# Reading a nanobody interface on an Azospirillum cupredoxin-like protein

A phenylalanine in a helix marks this site, alongside hydrophobic and acidic residues from nearby loops and strands. The target is an EfeO-type cupredoxin-like domain-containing protein from Azospirillum, possibly just one domain of it, and the binder is a nanobody. Every structure and binding effect here is a computed prediction rather than a measurement.

Target sequence: MIQRPATLLTPSILAFTLLLAGCGAGTDLAQRPPPGYVGDVAARVSAVDWAQARPVTVQLDEFQFQPDRLAFERGTPYRLTLENRGTVAHTFTSEGFFKAIAVRRVTTAQGAVETPALVNLEIPAGQTDVVEFVPVEAGTYDLACHEPLHSSFGMTGTITVR

Starting nanobody, numbered sequentially along the chain: QVQLVESGGGLVQAGGSLRLSCAASGSSISNAVLGWYRQAPGKQRELVAAINPDGITIYADSVKGRFTISRDNAKNTVYLQMNSLKPGDTAVYYCNLRQKLGGVNFEYWGQGTQVTVSS

A model of the two together, with the target as the first chain:
């Protein structure tokens, strides 16, 4: 029996966790970053103190993000809580932002996925997703809900990384 | 300063029709997203229908084909035509106006009008 006092995670356990991510409820999560994503995710995630993560909450409803302008600082750990207070599903989608961050963990109603690459975050009605991440690439990124017609009703925003 | 006043609610038998009106004052509706929401006792307020400045509409699945949202910008008024009413449509119906001006989001609610559908 081998016990480790620091963590329950081993290199073998990381591969095991990835099998659960493929079954997410409408959320597109990849185990490894595809081309165009920031590299060295595990190193970047381990280099920060997650007890110091800054909490940020965004509420979603028909048809808005509140707030719809977000600002993050490179190198700072964040805990982003996405609360869907609406009666239909919404997405938090920002292709450029997802490629510009090192994600520690995404937690949904289906469970947690360590170090995924984000493609699309669908939040079902009345549910909450949590994203823990470190911003890496400075820039201004578009945010939109990709549910049909929601952006034409004004469900858009802007994410700035400095 | 912006006010929304709903009218046209009441008691109707199942299968009947009602037309709700929402008159806006204090701001033009021309560039606004307008919506009708409803809240039944013990339930969360839910979207029924919405119409954007371009006239594109969205409906809740439960009302598609029975309800029609429309806007009359000249009268500064939004409507909800409700046909084939069911007892499950019983709720307080609220008018909602949303607009973005100078990068600031504004939202206004009416006081609501009761719709009661008897069997």

Initially, the binder's Val33, Ala50, Asn52, Ile56 and Ile58 surround target Phe153. In CDR3, Arg98 and Lys100 form salt bridges with target Asp61 and Asp68, respectively. Each candidate edits the working design, the best so far, and is compared with it.

## 1. A50V+R98M

What's the predicted effect of A50V+R98M on binding? Negative.

Binder Ala50, in CDR2, rests against target Phe153, while Arg98 pairs with target Asp61 and hydrogen-bonds to the Glu62 backbone. Valine adds bulk, and methionine lacks arginine's charge and hydrogen-bond donors. Either could hurt, but the candidate has no reliable placement on the target, so its contacts are unknown.

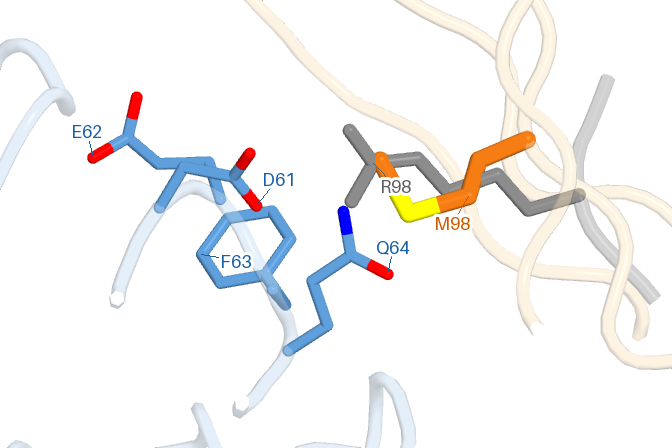
R98M near target Asp61, Glu62, Phe63 and Gln64, with the old side chain gray, the new one orange and target residues blue. Each close-up shows one of several predicted models, with close polar atoms joined by dashes; the discussion ignores those that don't recur across predictions.

## 2. I58L+R98Q

What's the likely effect of I58L+R98Q? Likely no real change in binding.

In CDR2, Leu58 keeps isoleucine's contacts with target Phe63 and Phe153 but loses Leu149. Gln98 gives up the salt bridge and hydrogen-bonds to the target backbone at Glu62 and Phe63. Binder Val33 and Ala50 now reach Phe63 too, and framework contacts shift. Gains and losses may cancel, and the starting nanobody remains the working design.

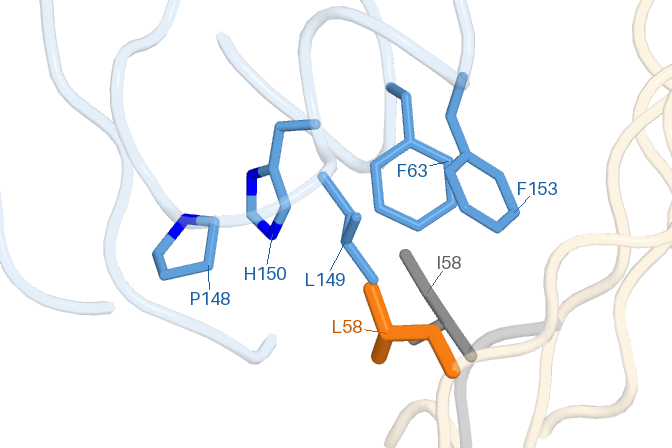
I58L beside target Phe63, Leu149 and Phe153.

## 3. V33I+I51V+I58R

Does V33I+I51V+I58R make a better binder? No, it is predicted to be a far worse one.

Binder Val33, in CDR1, touches target Phe153, which Ile51 only grazes. Ile58 lies against target Phe63, Leu149 and Phe153. The candidate yields no dependable complex. Placing a charged arginine among those hydrophobic side chains is a plausible cause, though the edits cannot be separated.

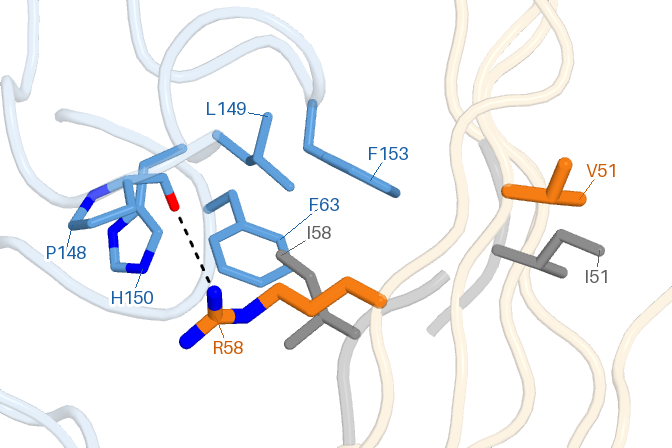
I58R and I51V, with target Phe63, Leu149 and Phe153.

## 4. I58L+R98H

Is I58L+R98H predicted to weaken or strengthen binding? To strengthen it.

Leu58 touches only target Phe153, and His98 trades arginine's bonds to Asp61 and Glu62 for contact with target Gln64. As in candidate 2, binder Val33 and Ala50 gain Phe63, and the backbone of framework Leu47 hydrogen-bonds to target Thr87, while other framework contacts lapse.

These two candidates differ only at position 98, so histidine is favored over glutamine there, for reasons the contacts leave unclear. Both edits enter the working design.

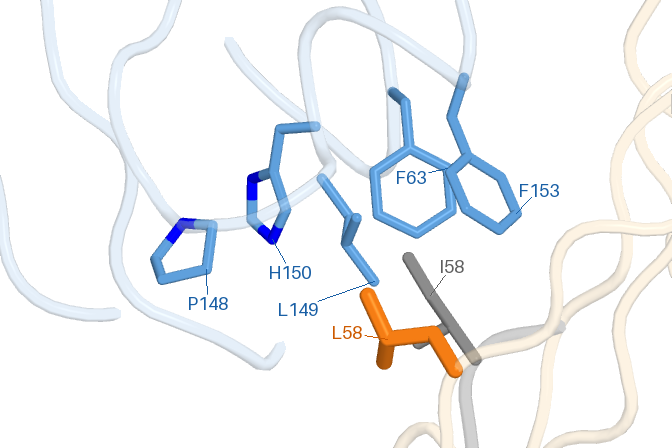
I58L with target Phe63, Leu149, His150 and Phe153.

## 5. V33M+I56L

What effect on binding is computed for V33M+I56L? A strongly negative one.

Binder Val33 touches both target Phe63 and Phe153, whereas Met33 retains only Phe153. In CDR2, Ile56 leans on target Leu149, but Leu56 merely brushes Leu149, Ser152 and Phe153. Both replacements are hydrophobic, which suggests that shape matters as well as greasiness. Neither edit is kept.

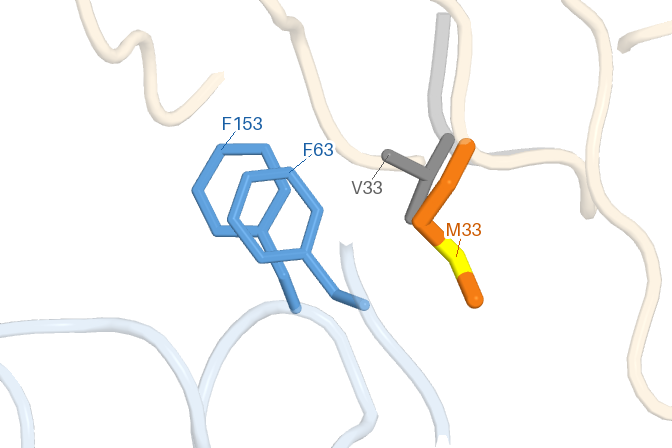
V33M beside target Phe63 and Phe153.

## 6. N52S+H98F

What's the likely effect of N52S+H98F? Likely a large loss in binding.

Binder Asn52, in CDR2, touches target Phe153 and hydrogen-bonds to the Ser152 backbone, while His98 sits against target Gln64. Serine has a shorter reach, and phenylalanine puts a wholly nonpolar ring beside a polar stretch of the target. No trustworthy pose emerges to show which change matters.

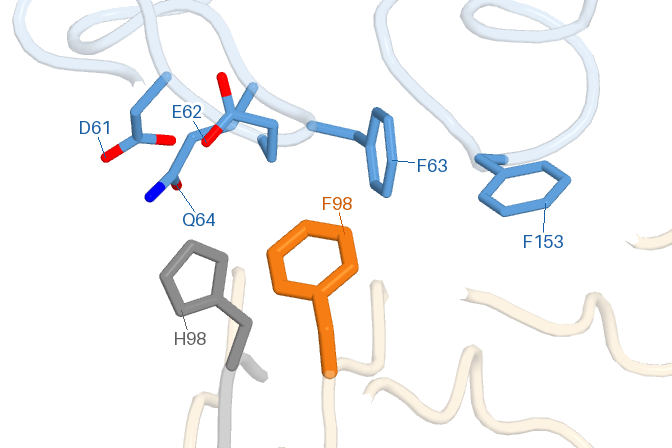
H98F near target Asp61, Glu62, Phe63 and Gln64.

## 7. V33I+N52S+H98R

Does V33I+N52S+H98R make a better binder? Yes, by prediction it does.

Ile33 keeps valine's contacts with target Phe63 and Phe153, with an extra carbon to offer the rings. Ser52 loses the backbone hydrogen bond but still touches Phe153. Arg98 leaves target Gln64, restores the Asp61 salt bridge and the Glu62 backbone bond, and also lies against Glu62.

All three edits are carried forward, with the credit shared. Ile33 and Ser52 are evidently acceptable in this combination, which points suspicion toward Arg58 in candidate 3 and Phe98 in candidate 6.

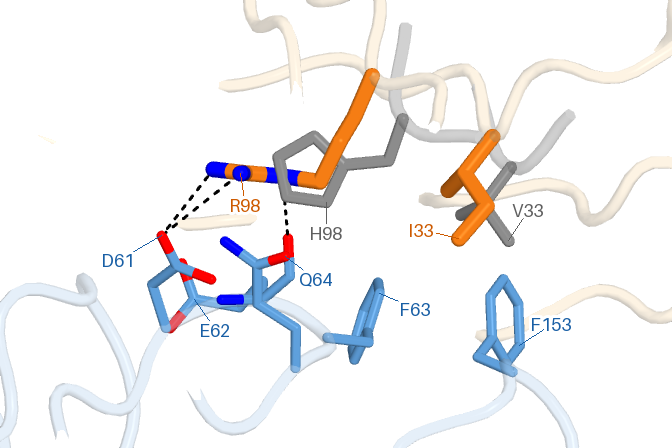
H98R and V33I, with target Asp61, Glu62, Phe63 and Phe153.

## 8. L58V+R98L

Does L58V+R98L weaken or strengthen predicted binding? It weakens it sharply.

In the working design, Leu58 reaches target Phe63, Leu149 and Phe153, and Arg98 engages Asp61 and Glu62. Valine may be too short to span the hydrophobic patch, and leucine at 98 can form neither a salt bridge nor a side-chain hydrogen bond. Both explanations are inferences, since this candidate cannot be placed with confidence.

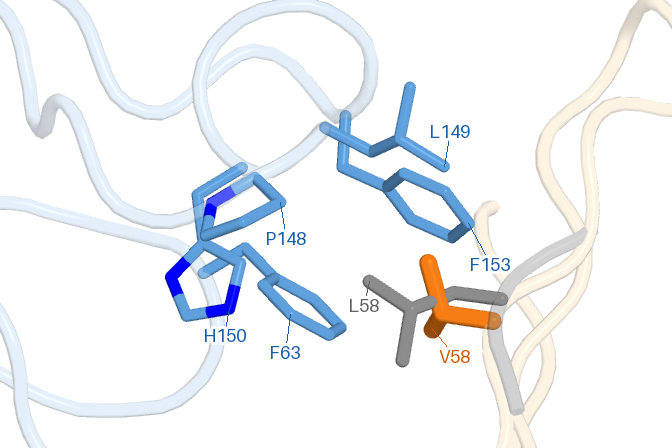
L58V facing target Phe63, Leu149 and Phe153.

## 9. D54A+Q99R

What's the predicted effect of D54A+Q99R on binding? Neutral.

Neither position 54 in CDR2 nor position 99 in CDR3 keeps a consistent hold on the target, before or after editing. Both edits make the binder more positive, yet no new salt bridge appears at either position. Charge seems to need a nearby partner to be useful, and the working design stands.

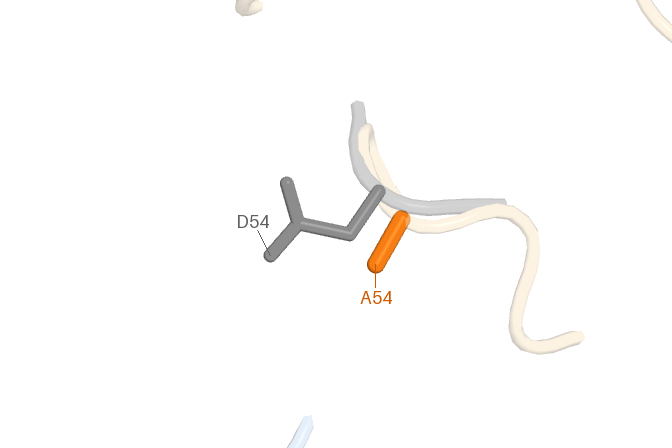
D54A, with no target residue close enough to be drawn.

## 10. S28T+E107N

What's the likely effect of S28T+E107N? Likely a gain in binding.

Position 28 in CDR1 and position 107 in CDR3 make no lasting target contact with either their old or new side chains, so contacts do not explain the gain. Removing a negative charge might help near an acidic site, although candidate 9 removes one without benefit. A subtle change in loop shape is also possible. Both edits join the working design.

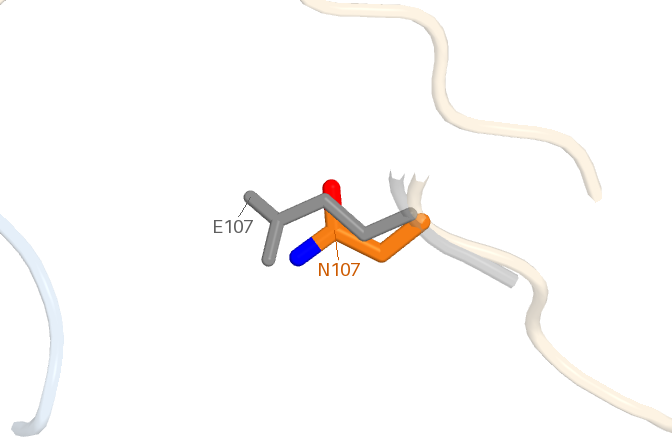
E107N, with no target residue near enough to show.

## 11. L101I+G102N

Is L101I+G102N expected to make a better binder? No, it's about the same.

These CDR3 neighbors have no persistent contact with the target in either form. Isoleucine rearranges leucine's branching, and asparagine adds a polar side chain where glycine has none. This part of the loop appears to tolerate both, but neither is adopted.

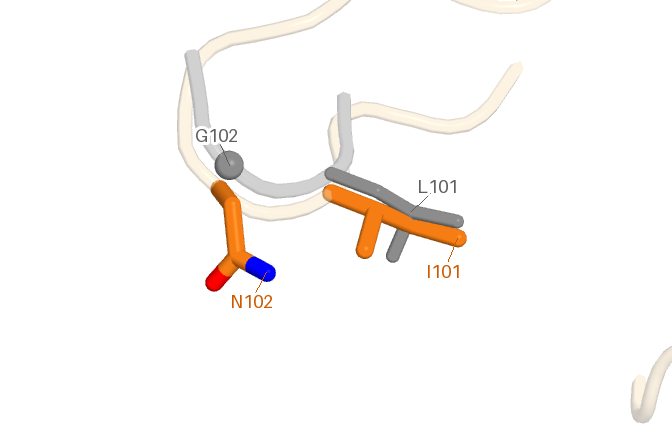
L101I and G102N, with no target residue within drawing range.

## 12. S52F+L58Q

Does S52F+L58Q weaken or strengthen binding? It is predicted to weaken it greatly.

Binder Ser52 touches target Phe153, and Leu58 touches Leu149 and Phe153. A bulky ring at 52 may crowd a spot that accommodates serine or asparagine, while glutamine brings a polar amide to a hydrophobic patch. The candidate finds no convincing pose, leaving either edit a possible cause.

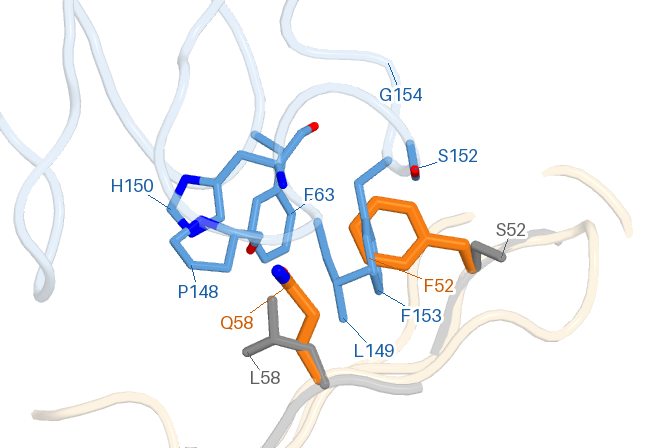
L58Q and S52F, with the variant laid onto the earlier design's pose near target Leu149, Ser152 and Phe153.

## 13. A50I+N105S

What's the modelled effect of A50I+N105S on binding? Strongly negative.

Binder Ala50 sits against target Phe63 and Phe153. Asn105, in CDR3, now touches and hydrogen-bonds to target Gln64, a reach that serine may lack. No reliable complex is obtained. Like candidate 1, this one enlarges position 50, hinting that there is little room beside the rings, though neither candidate tests that edit alone.

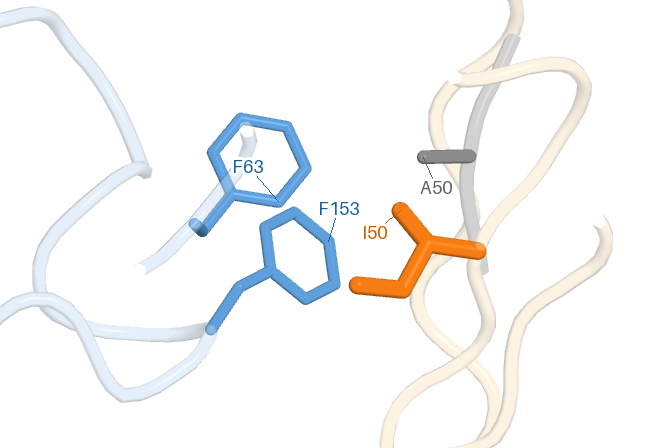
A50I next to target Phe63 and Phe153.

## 14. I33V+D54E+R98F

What's the likely effect of I33V+D54E+R98F? Likely a steep loss in binding.

Val33 still touches target Phe63 and Phe153, and position 54 remains without a regular partner. Phe98 rests on target Gln64 and forfeits arginine's interactions with Asp61 and Glu62. Framework Tyr37 also loses its hydrogen bond to Glu62.

The lost polar bonds are the leading suspect. Still, His98 also lacks arginine's bonds and fares well in candidate 4, so phenylalanine's larger, nonpolar ring may itself suit this spot poorly.

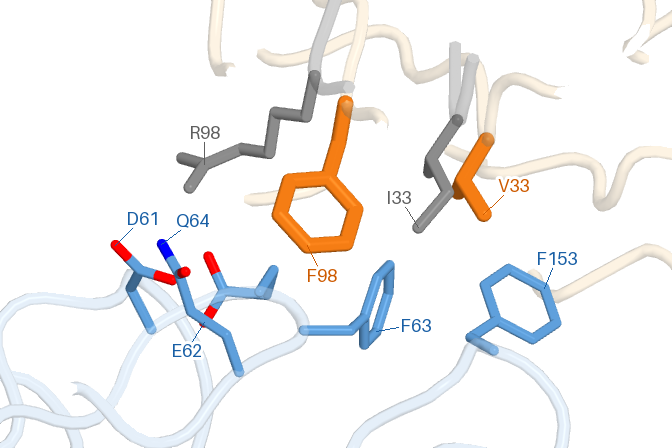
R98F and I33V, with target Asp61, Glu62, Phe63, Gln64 and Phe153.

## 15. G102N+F106Y

Does G102N+F106Y make a better binder? No, it is predicted to be much the same.

Neither CDR3 position engages the target consistently, before or after. The asparagine's amide and the tyrosine's added hydroxyl find no stable partner there, which fits the neutral result for Asn102 in candidate 11. The working design is unchanged.

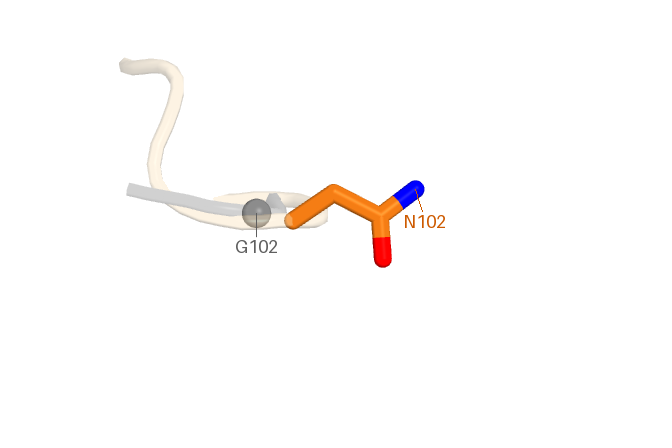
G102N, with the old binder laid onto the new pose and no target residue close enough to be drawn.

## What this target wants from a binder

The overall best is candidate 10, which carries S28T+V33I+N52S+I58L+E107N and has the original arginine at 98. It is predicted to bind far better than the starting nanobody, with moderate confidence in the modelled interface.

Final nanobody: QVQLVESGGGLVQAGGSLRLSCAASGSTISNAILGWYRQAPGKQRELVAAISPDGITLYADSVKGRFTISRDNAKNTVYLQMNSLKPGDTAVYYCNLRQKLGGVNFNYWGQGTQVTVSS

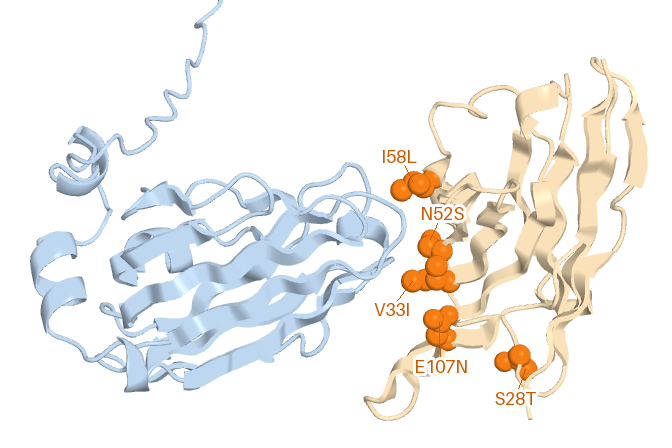
The whole final complex, with the target pale blue, the binder pale orange and side chains that differ from the start as orange spheres.

The predictions favor a close hydrophobic fit around target Phe153 and its neighbors Phe63 and Leu149. On the binder, that means isoleucine or valine at 33, a small alanine at 50, compact serine or asparagine at 52, isoleucine at 56, and leucine or isoleucine at 58.

Beside that patch, they favor polar side chains. Binder Arg98 engages target Asp61 and Glu62, though histidine and glutamine also serve in combination with Leu58. Lys100 pairs with target Asp68, and Asn105 bonds to Gln64. In the framework, Tyr37 bonds to target Glu62 and the Leu47 backbone to Thr87. Thr28 and Asn107 are favored as a pair, without a contact to explain why.

Because the edits come in combinations, the cautions are inferences. The predictions argue against extra bulk at 50, a large ring at 52, methionine at 33 paired with leucine at 56, a shorter, polar or charged residue at 58, and a nonpolar side chain at 98.